# Mutations in a minibinder against a CdiI immunity protein

The target was a bacterial CdiI immunity protein domain-containing protein.

Target sequence: MKYQPKLSIIRSLLFTYSFENYDDVERELFITSKNINNNKELSELFDGLTKPDFISYEPARRKWYIDTLNHFLSTDEDFESVFHLFDTYFDDEIIDKRQFMHILLECLERYEAEIGEK

Starting binder sequence: GFQSLREVFDELDNLFFAAAQNPDDPEKFNALRDRVAEFRDEIDEADRTGALSPAAIARRRKILSYFQEVLEELENQ

Predicted starting complex, target first:
Amino acid sequence: MKYQPKLSIIRSLLFTYSFENYDDVERELFITSKNINNNKELSELFDGLTKPDFISYEPARRKWYIDTLNHFLSTDEDFESVFHLFDTYFDDEIIDKRQFMHILLECLERYEAEIGEK
Amino acid sequence: GFQSLREVFDELDNLFFAAAQNPDDPEKFNALRDRVAEFRDEIDEADRTGALSPAAIARRRKILSYFQEVLEELENQ
Repeated sequence: MKYQPKLSIIRSLLFTYSFENYDDVERELFITSKNINNNKELSELFDGLTKPDFISYEPARRKWYIDTLNHFLSTDEDFESVFHLFDTYFDDEIIDKRQFMHILLECLERYEAEIGEK
Repeated sequence: GFQSLREVFDELDNLFFAAAQNPDDPEKFNALRDRVAEFRDEIDEADRTGALSPAAIARRRKILSYFQEVLEELENQ
């Protein structure tokens, strides 16, 4: 069964980057070492802190993230609401939130393909 | 002691996905609803007793508000 696309699950996926997760100096240093407006560095950030979570999820949950990103990127969505509820290290630094989400989608698709290769 | 913000978020998020992915199993929705209600009660108690700072309460209320929103979305599907 196809799940309705929801921006809230993208917000949830990015919670690992929230200031509200105060407690890990190594994570903070890793996040702040990356220029999130550089596509390669952003991909490296996702590989380090998003990939471990994503690959641990059930197949249907993984697909839901990918389908949600594909859906909203096909519309005029600006993704501002993704960043409103939780303060992240990047909230005011992202120059192009849609490009940020394109890179996230690209990364999640790669992780999914890698899982399928066995 | 209190669960960390990350621990409570992860717990609620896993319950949310279990409910969303199993709409024919009302026990999954009930588990999420009950844990959200319990979390609210924990926040209210900590606020009333001063066990957590106002900032720590505010952060937890943001998480609570998010999961109350996703519960409403699930009910209205």

Nothing here was measured: the structures and the effects on binding are all computed predictions.

## Design 1: A20F

Ala20, in the binder's first helix, rested against the target's Trp64. According to the prediction, A20F made the binder worse at holding the target. The phenylalanine reached target Tyr3 and Lys6 as well as Trp64, but contacts elsewhere were lost, including binder Phe16 against target Ile9. The ring probably fitted only by unsettling its neighbours.

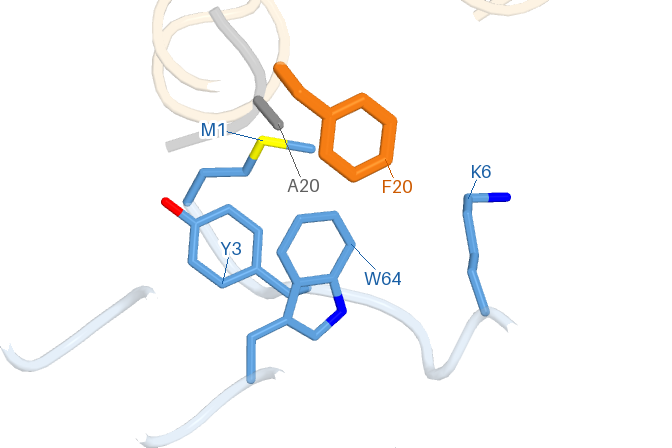
A20F, with the old side chain in gray, the new one in orange, and target Tyr3, Lys6 and Trp64 in blue. Dashes in these pictures mark polar contacts in a single prediction; the text follows the consensus of the predictions, so the two can differ.

## Design 2: Q21E

Next door, binder Gln21 lay against target Tyr3. With Q21E introduced into the starting design, the computed verdict was impaired binding. Glutamate left Tyr3 and only grazed the target's Met1, Lys2 and Trp64, suggesting that a negative charge was poorly suited to this partly aromatic patch.

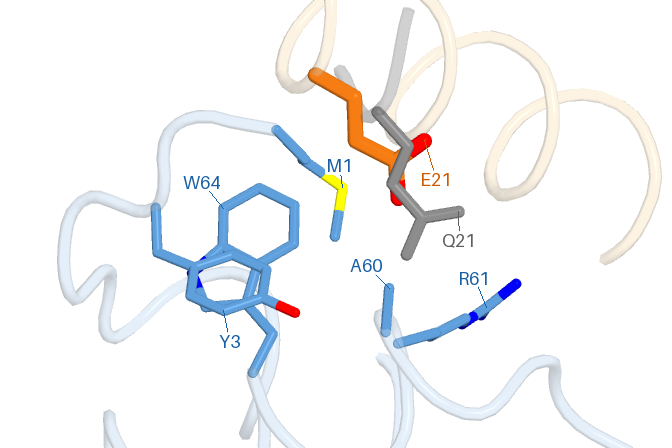
Q21E beside target Met1, Tyr3 and Trp64.

## Design 3: V70S

Val70, in the binder's third helix, only brushed target Ser8. The V70S substitution was about neutral for predicted affinity. Serine made no lasting contact, as one might expect at the edge of an interface, and the starting sequence remained the best design so far.

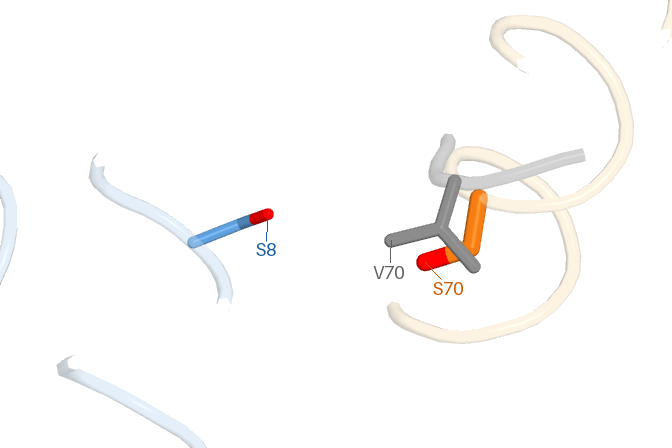
V70S near target Ser8.

## Design 4: Q21L

Q21L put a hydrophobic side chain in place of the binder glutamine that touched target Tyr3. The prediction had this binder holding the target better. Leucine nestled among target Tyr3, Glu58, Ala60, Arg61 and Trp64, and its backbone hydrogen-bonded to Tyr3. Burying nonpolar surface in this pocket was the likely benefit. Q21L was carried forward.

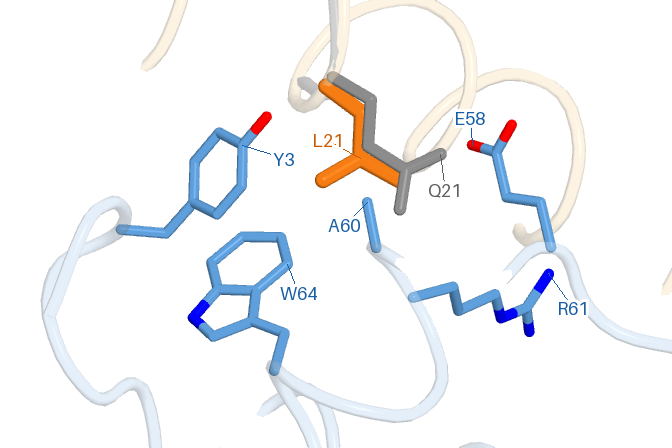
Q21L among target Tyr3, Glu58, Ala60, Arg61 and Trp64.

## Design 5: F9L

Phe9, in the binder's first helix, sat against target Ser12 and Phe15. When F9L was introduced, modelled binding fell below that of the best design so far. Leucine kept Phe15 but lost Ser12, so the broader aromatic ring seemed to cover this stretch of target helix better.

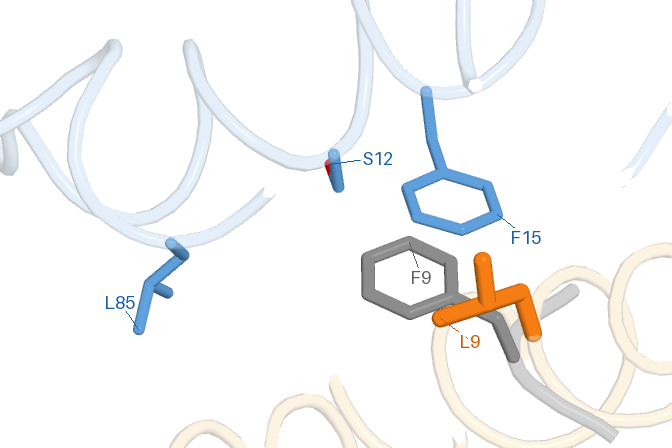
F9L with target Ser12, Phe15 and Leu85.

## Design 6: F17V

Two turns along, binder Phe17 was surrounded by target Ile9, Arg61, Trp64 and Tyr65. The F17V substitution reduced predicted affinity. Valine still met Arg61 and Trp64 but fell short of Ile9 and Tyr65, probably leaving a largely hydrophobic pocket underfilled.

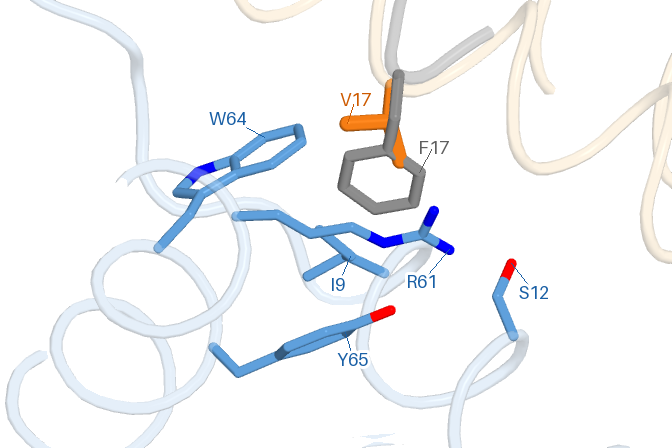
F17V among target Ile9, Arg61, Trp64 and Tyr65.

## Design 7: A20I

A20I enlarged the binder alanine facing target Trp64. According to the prediction, it made the binder far worse at holding the target. Isoleucine found no new partner, while neighbouring Leu21 lost target Ala60 and Arg61. The branched side chain may have wedged this end of the helix away from the surface.

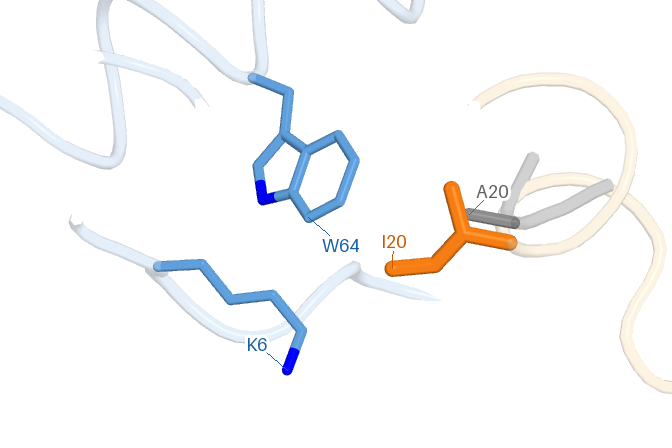
A20I beside target Lys6 and Trp64.

## Design 8: L21I

Binder Leu21 contacted target Tyr3, Glu58, Ala60, Arg61 and Trp64. With L21I, the computed verdict was weaker binding. Isoleucine gave up Glu58, Trp64 and the backbone hydrogen bond to Tyr3. Since the two residues are isomers, the pocket appeared to care about shape as well as hydrophobicity.

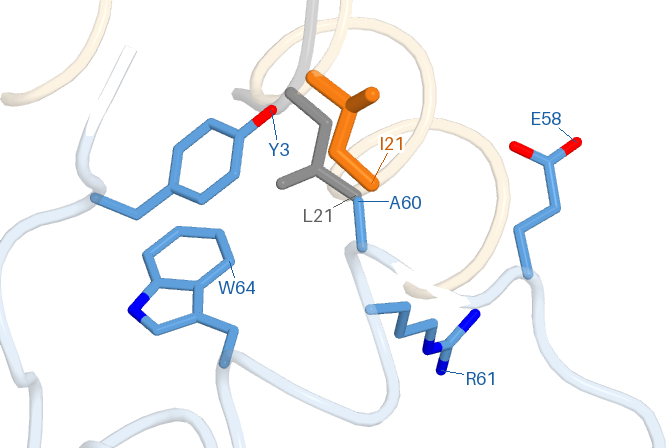
L21I among target Tyr3, Glu58, Ala60, Arg61 and Trp64.

## Design 9: L21H

The same binder leucine, between target Tyr3 and the helix bearing Trp64, was changed to histidine. The L21H substitution lowered predicted affinity. Histidine hydrogen-bonded to Tyr3 and touched target Ala60 and Trp64, but lost Glu58 and Arg61. A flat, polar ring presumably filled the pocket less well.

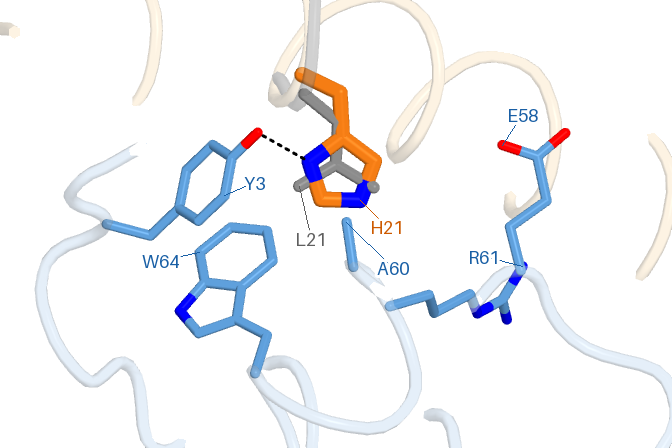
L21H with target Tyr3, Glu58, Ala60, Arg61 and Trp64.

## Design 10: R6M

Arg6, early in the binder's first helix, touched target Phe15, Thr16 and Asn21 and formed a salt bridge with Asp53, but also lay near the target's like-charged Arg27. In the prediction, R6M left the binder no better or worse at holding the target. Methionine kept the three packing contacts, and losing the attraction and the repulsion together may have evened out. Arg6 stayed.

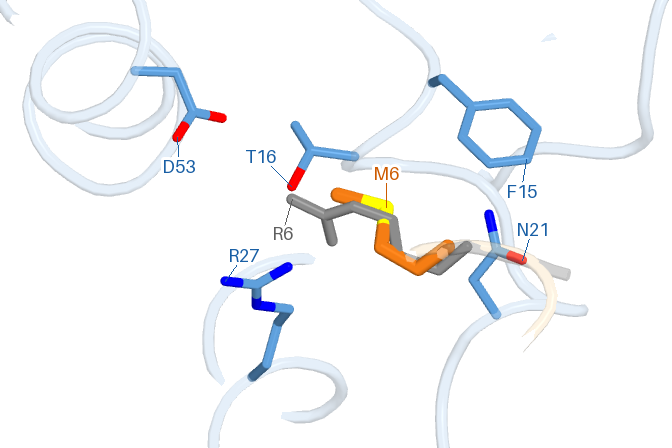
R6M with target Phe15, Thr16, Asn21, Arg27 and Asp53.

## Design 11: L5N

Leu5, near the start of that binder helix, leaned on target Phe15 and Glu20. When L5N was introduced, the computed verdict was a large improvement in binding. Asparagine hydrogen-bonded to the backbone of target Glu20. Binder Lys62 gained a salt bridge to the same glutamate, while binder Phe9 and Arg59 picked up target Phe86 and Tyr22, respectively. A small polar group probably suited this acidic spot better than leucine and let the surrounding residues settle. L5N joined Q21L in the best design so far.

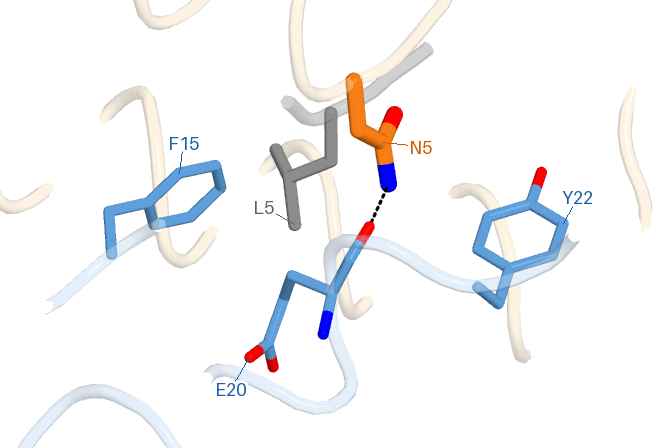
L5N near target Phe15, Glu20 and Tyr22.

## Design 12: F16D

Phe16, in the binder's first helix, covered target Ile9 and Trp64. The F16D substitution sharply reduced predicted affinity. Aspartate formed a salt bridge with target Lys6 but abandoned both hydrophobic contacts, and binder Leu21 lost its backbone hydrogen bond and part of its packing. The ion pair apparently could not repay the loss of nonpolar contact.

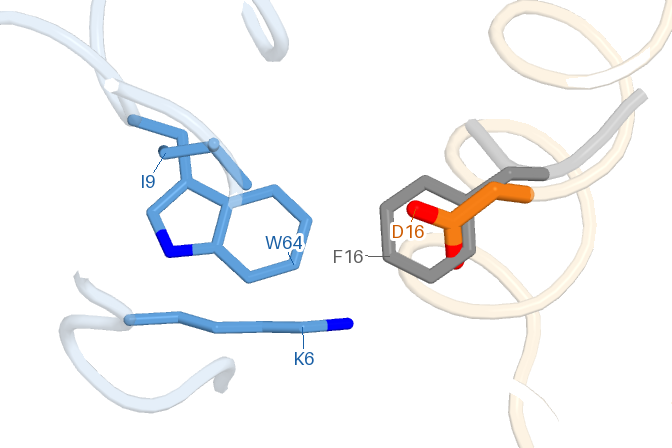
F16D with target Lys6, Ile9 and Trp64.

## Design 13: Y66H

Tyr66, in the binder's third helix, hydrogen-bonded to the backbone of target Ser8 and lay across Ser8, Arg11, Ser12, Leu85 and Phe86. According to the prediction, Y66H made the binder better at holding the target. Histidine kept the packing with Ser8, Arg11 and Phe86 and hydrogen-bonded to Arg11 instead. It touched less of the target, so the gain may have come from a better-placed polar interaction. Y66H was carried forward with L5N and Q21L.

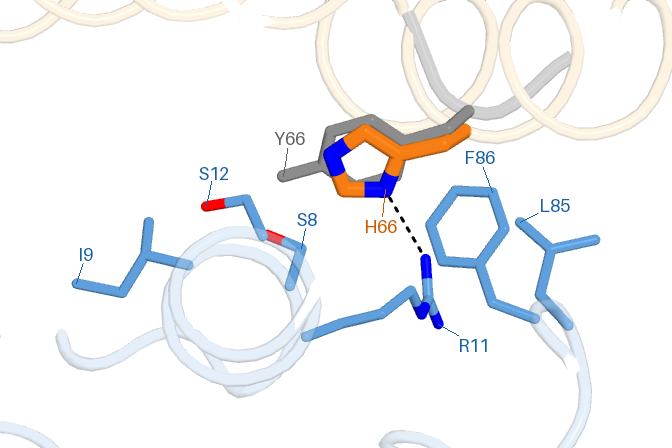
Y66H among target Ser8, Arg11, Ser12, Leu85 and Phe86.

## Design 14: A20Q

A20Q placed a flexible, polar side chain where binder Ala20 met target Trp64. With this mutation, modelled binding was impaired. Glutamine kept Trp64 and hydrogen bonds appeared elsewhere, but binder Leu21 lost target Ala60 and Arg61 and its backbone bond to Tyr3. Extra bulk here again seemed to cost contacts nearby.

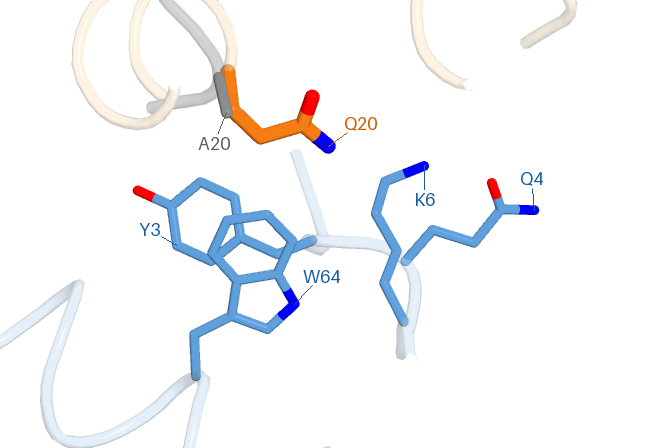
A20Q beside target Tyr3, Lys6 and Trp64.

## Design 15: E73H

In the best design so far, Glu73, late in the binder's third helix, hydrogen-bonded to target Ser8. The E73H substitution left predicted affinity about the same. Histidine merely skimmed target Lys6, implying that the lost hydrogen bond had contributed little. Glu73 was retained.

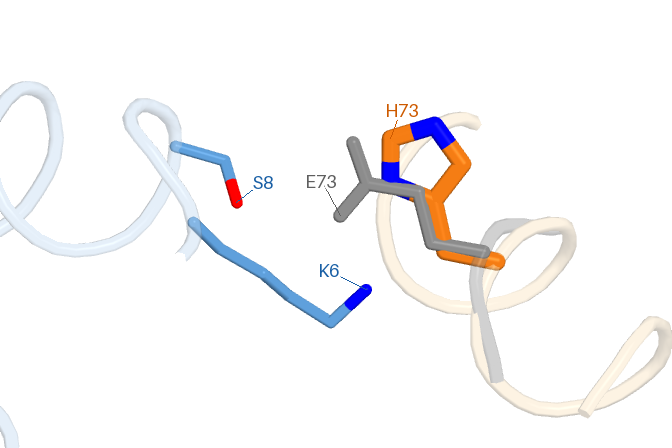
E73H near target Lys6 and Ser8.

## Design 16: R6H

Binder Arg6 now hydrogen-bonded to target Thr16, while still touching Phe15 and Asn21 and pairing with Asp53 near Arg27. By the prediction, R6H made no real difference to the binder's hold on the target. Histidine engaged only Asn21, through packing and a hydrogen bond. Relief from Arg27 may have offset the losses, though the contacts alone did not settle it. The mutation was not kept.

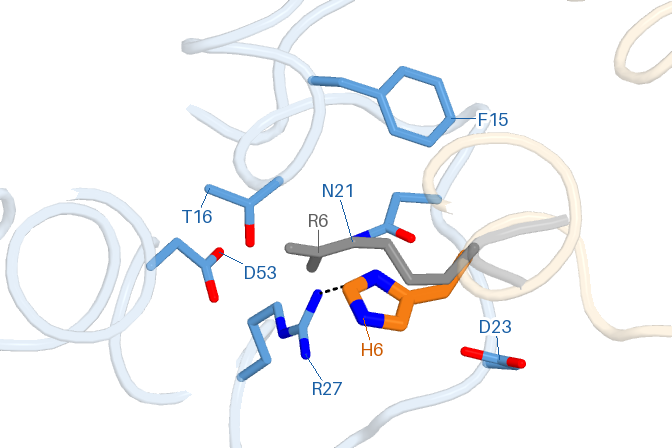
R6H with target Phe15, Thr16, Asn21, Arg27 and Asp53.

## Design 17: L21K

Binder Leu21 still occupied the target pocket lined by Tyr3, Glu58, Ala60, Arg61 and Trp64. With L21K introduced, the computed verdict was poorer binding. Lysine kept Tyr3 and made a salt bridge with Glu58, but let go of the other three residues and the backbone hydrogen bond. Filling the pocket seemed to matter more than pairing with its charge.

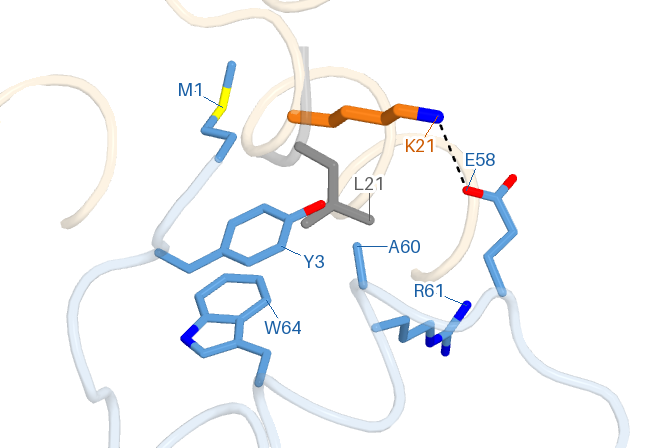
L21K among target Tyr3, Glu58, Ala60, Arg61 and Trp64.

## Design 18: A20E

Binder Ala20, against target Trp64, was replaced by glutamate. The A20E substitution reduced predicted affinity. The new side chain kept Trp64 and added a salt bridge to target Lys6, but binder Leu21 came away from target Arg61 and Trp64. As with the other replacements here, crowding was the likeliest cause.

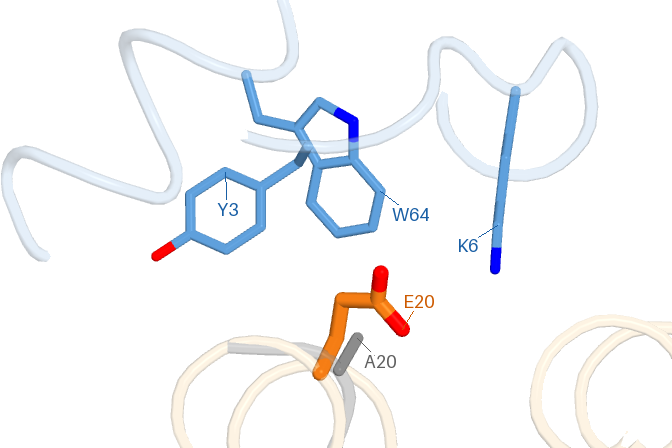
A20E beside target Tyr3, Lys6 and Trp64.

## Design 19: F16W

F16W enlarged the binder ring that lay on target Ile9 and Trp64. According to the prediction, it loosened the binder's hold on the target. Tryptophan kept Ile9 but traded Trp64 for target Ser8 and Ser12, and binder Leu21 lost its backbone hydrogen bond to target Tyr3. Both mutations at position 16 gave up Trp64 and that bond, suggesting that phenylalanine helped seat this end of the helix.

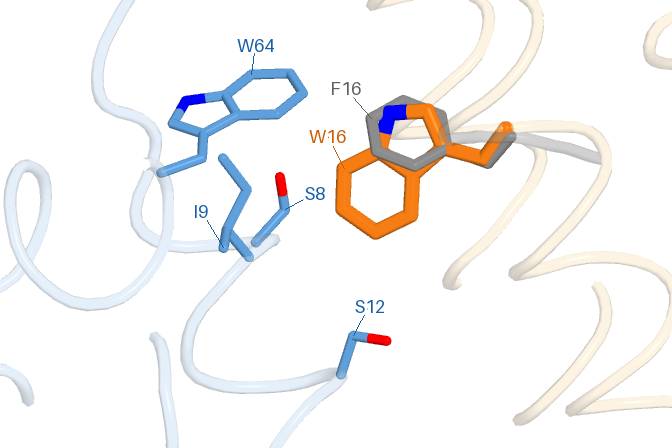
F16W with target Ser8, Ile9, Ser12 and Trp64.

## The final design

The best design overall carried L5N, Q21L and Y66H. It was predicted to bind far better than the starting design, and its interface was modelled with confidence.

Final binder sequence: GFQSNREVFDELDNLFFAAALNPDDPEKFNALRDRVAEFRDEIDEADRTGALSPAAIARRRKILSHFQEVLEELENQ

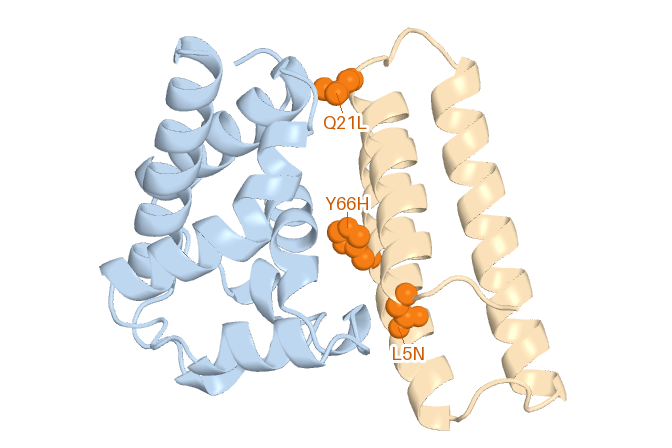
The final complex, with the target in pale blue, the binder in pale orange, and the side chains changed by L5N, Q21L and Y66H as orange spheres.

## What this target wants from a binder

The predictions favored a closely fitted hydrophobic face on the binder's first helix. Phe9 covered target Ser12, Phe15 and Phe86, while binder Phe16 and Phe17 gathered around target Ile9 and Trp64. Alanine did best at position 20, and leucine at position 21, where it filled the pocket between target Tyr3 and Trp64.

Around that face, the predictions favored compact hydrogen-bonding residues: asparagine at binder position 5 for the backbone of target Glu20, and histidine at 66 for target Arg11. Binder Asp13 and Asn14 also engaged target Arg61, binder Lys62 paired with target Glu20 and Asp87, and binder Glu69 with target Arg11, although none of these was mutated. Binder positions 6, 70 and 73 tolerated the changes tried.

The predictions argued against enlarging binder Ala20, shrinking Phe9 or Phe17, or introducing charge at 16, 20 or 21, even where a salt bridge formed. Swaps as conservative as L21I and F16W also weakened modelled binding, so the thing to protect was the close fit around the target's Trp64.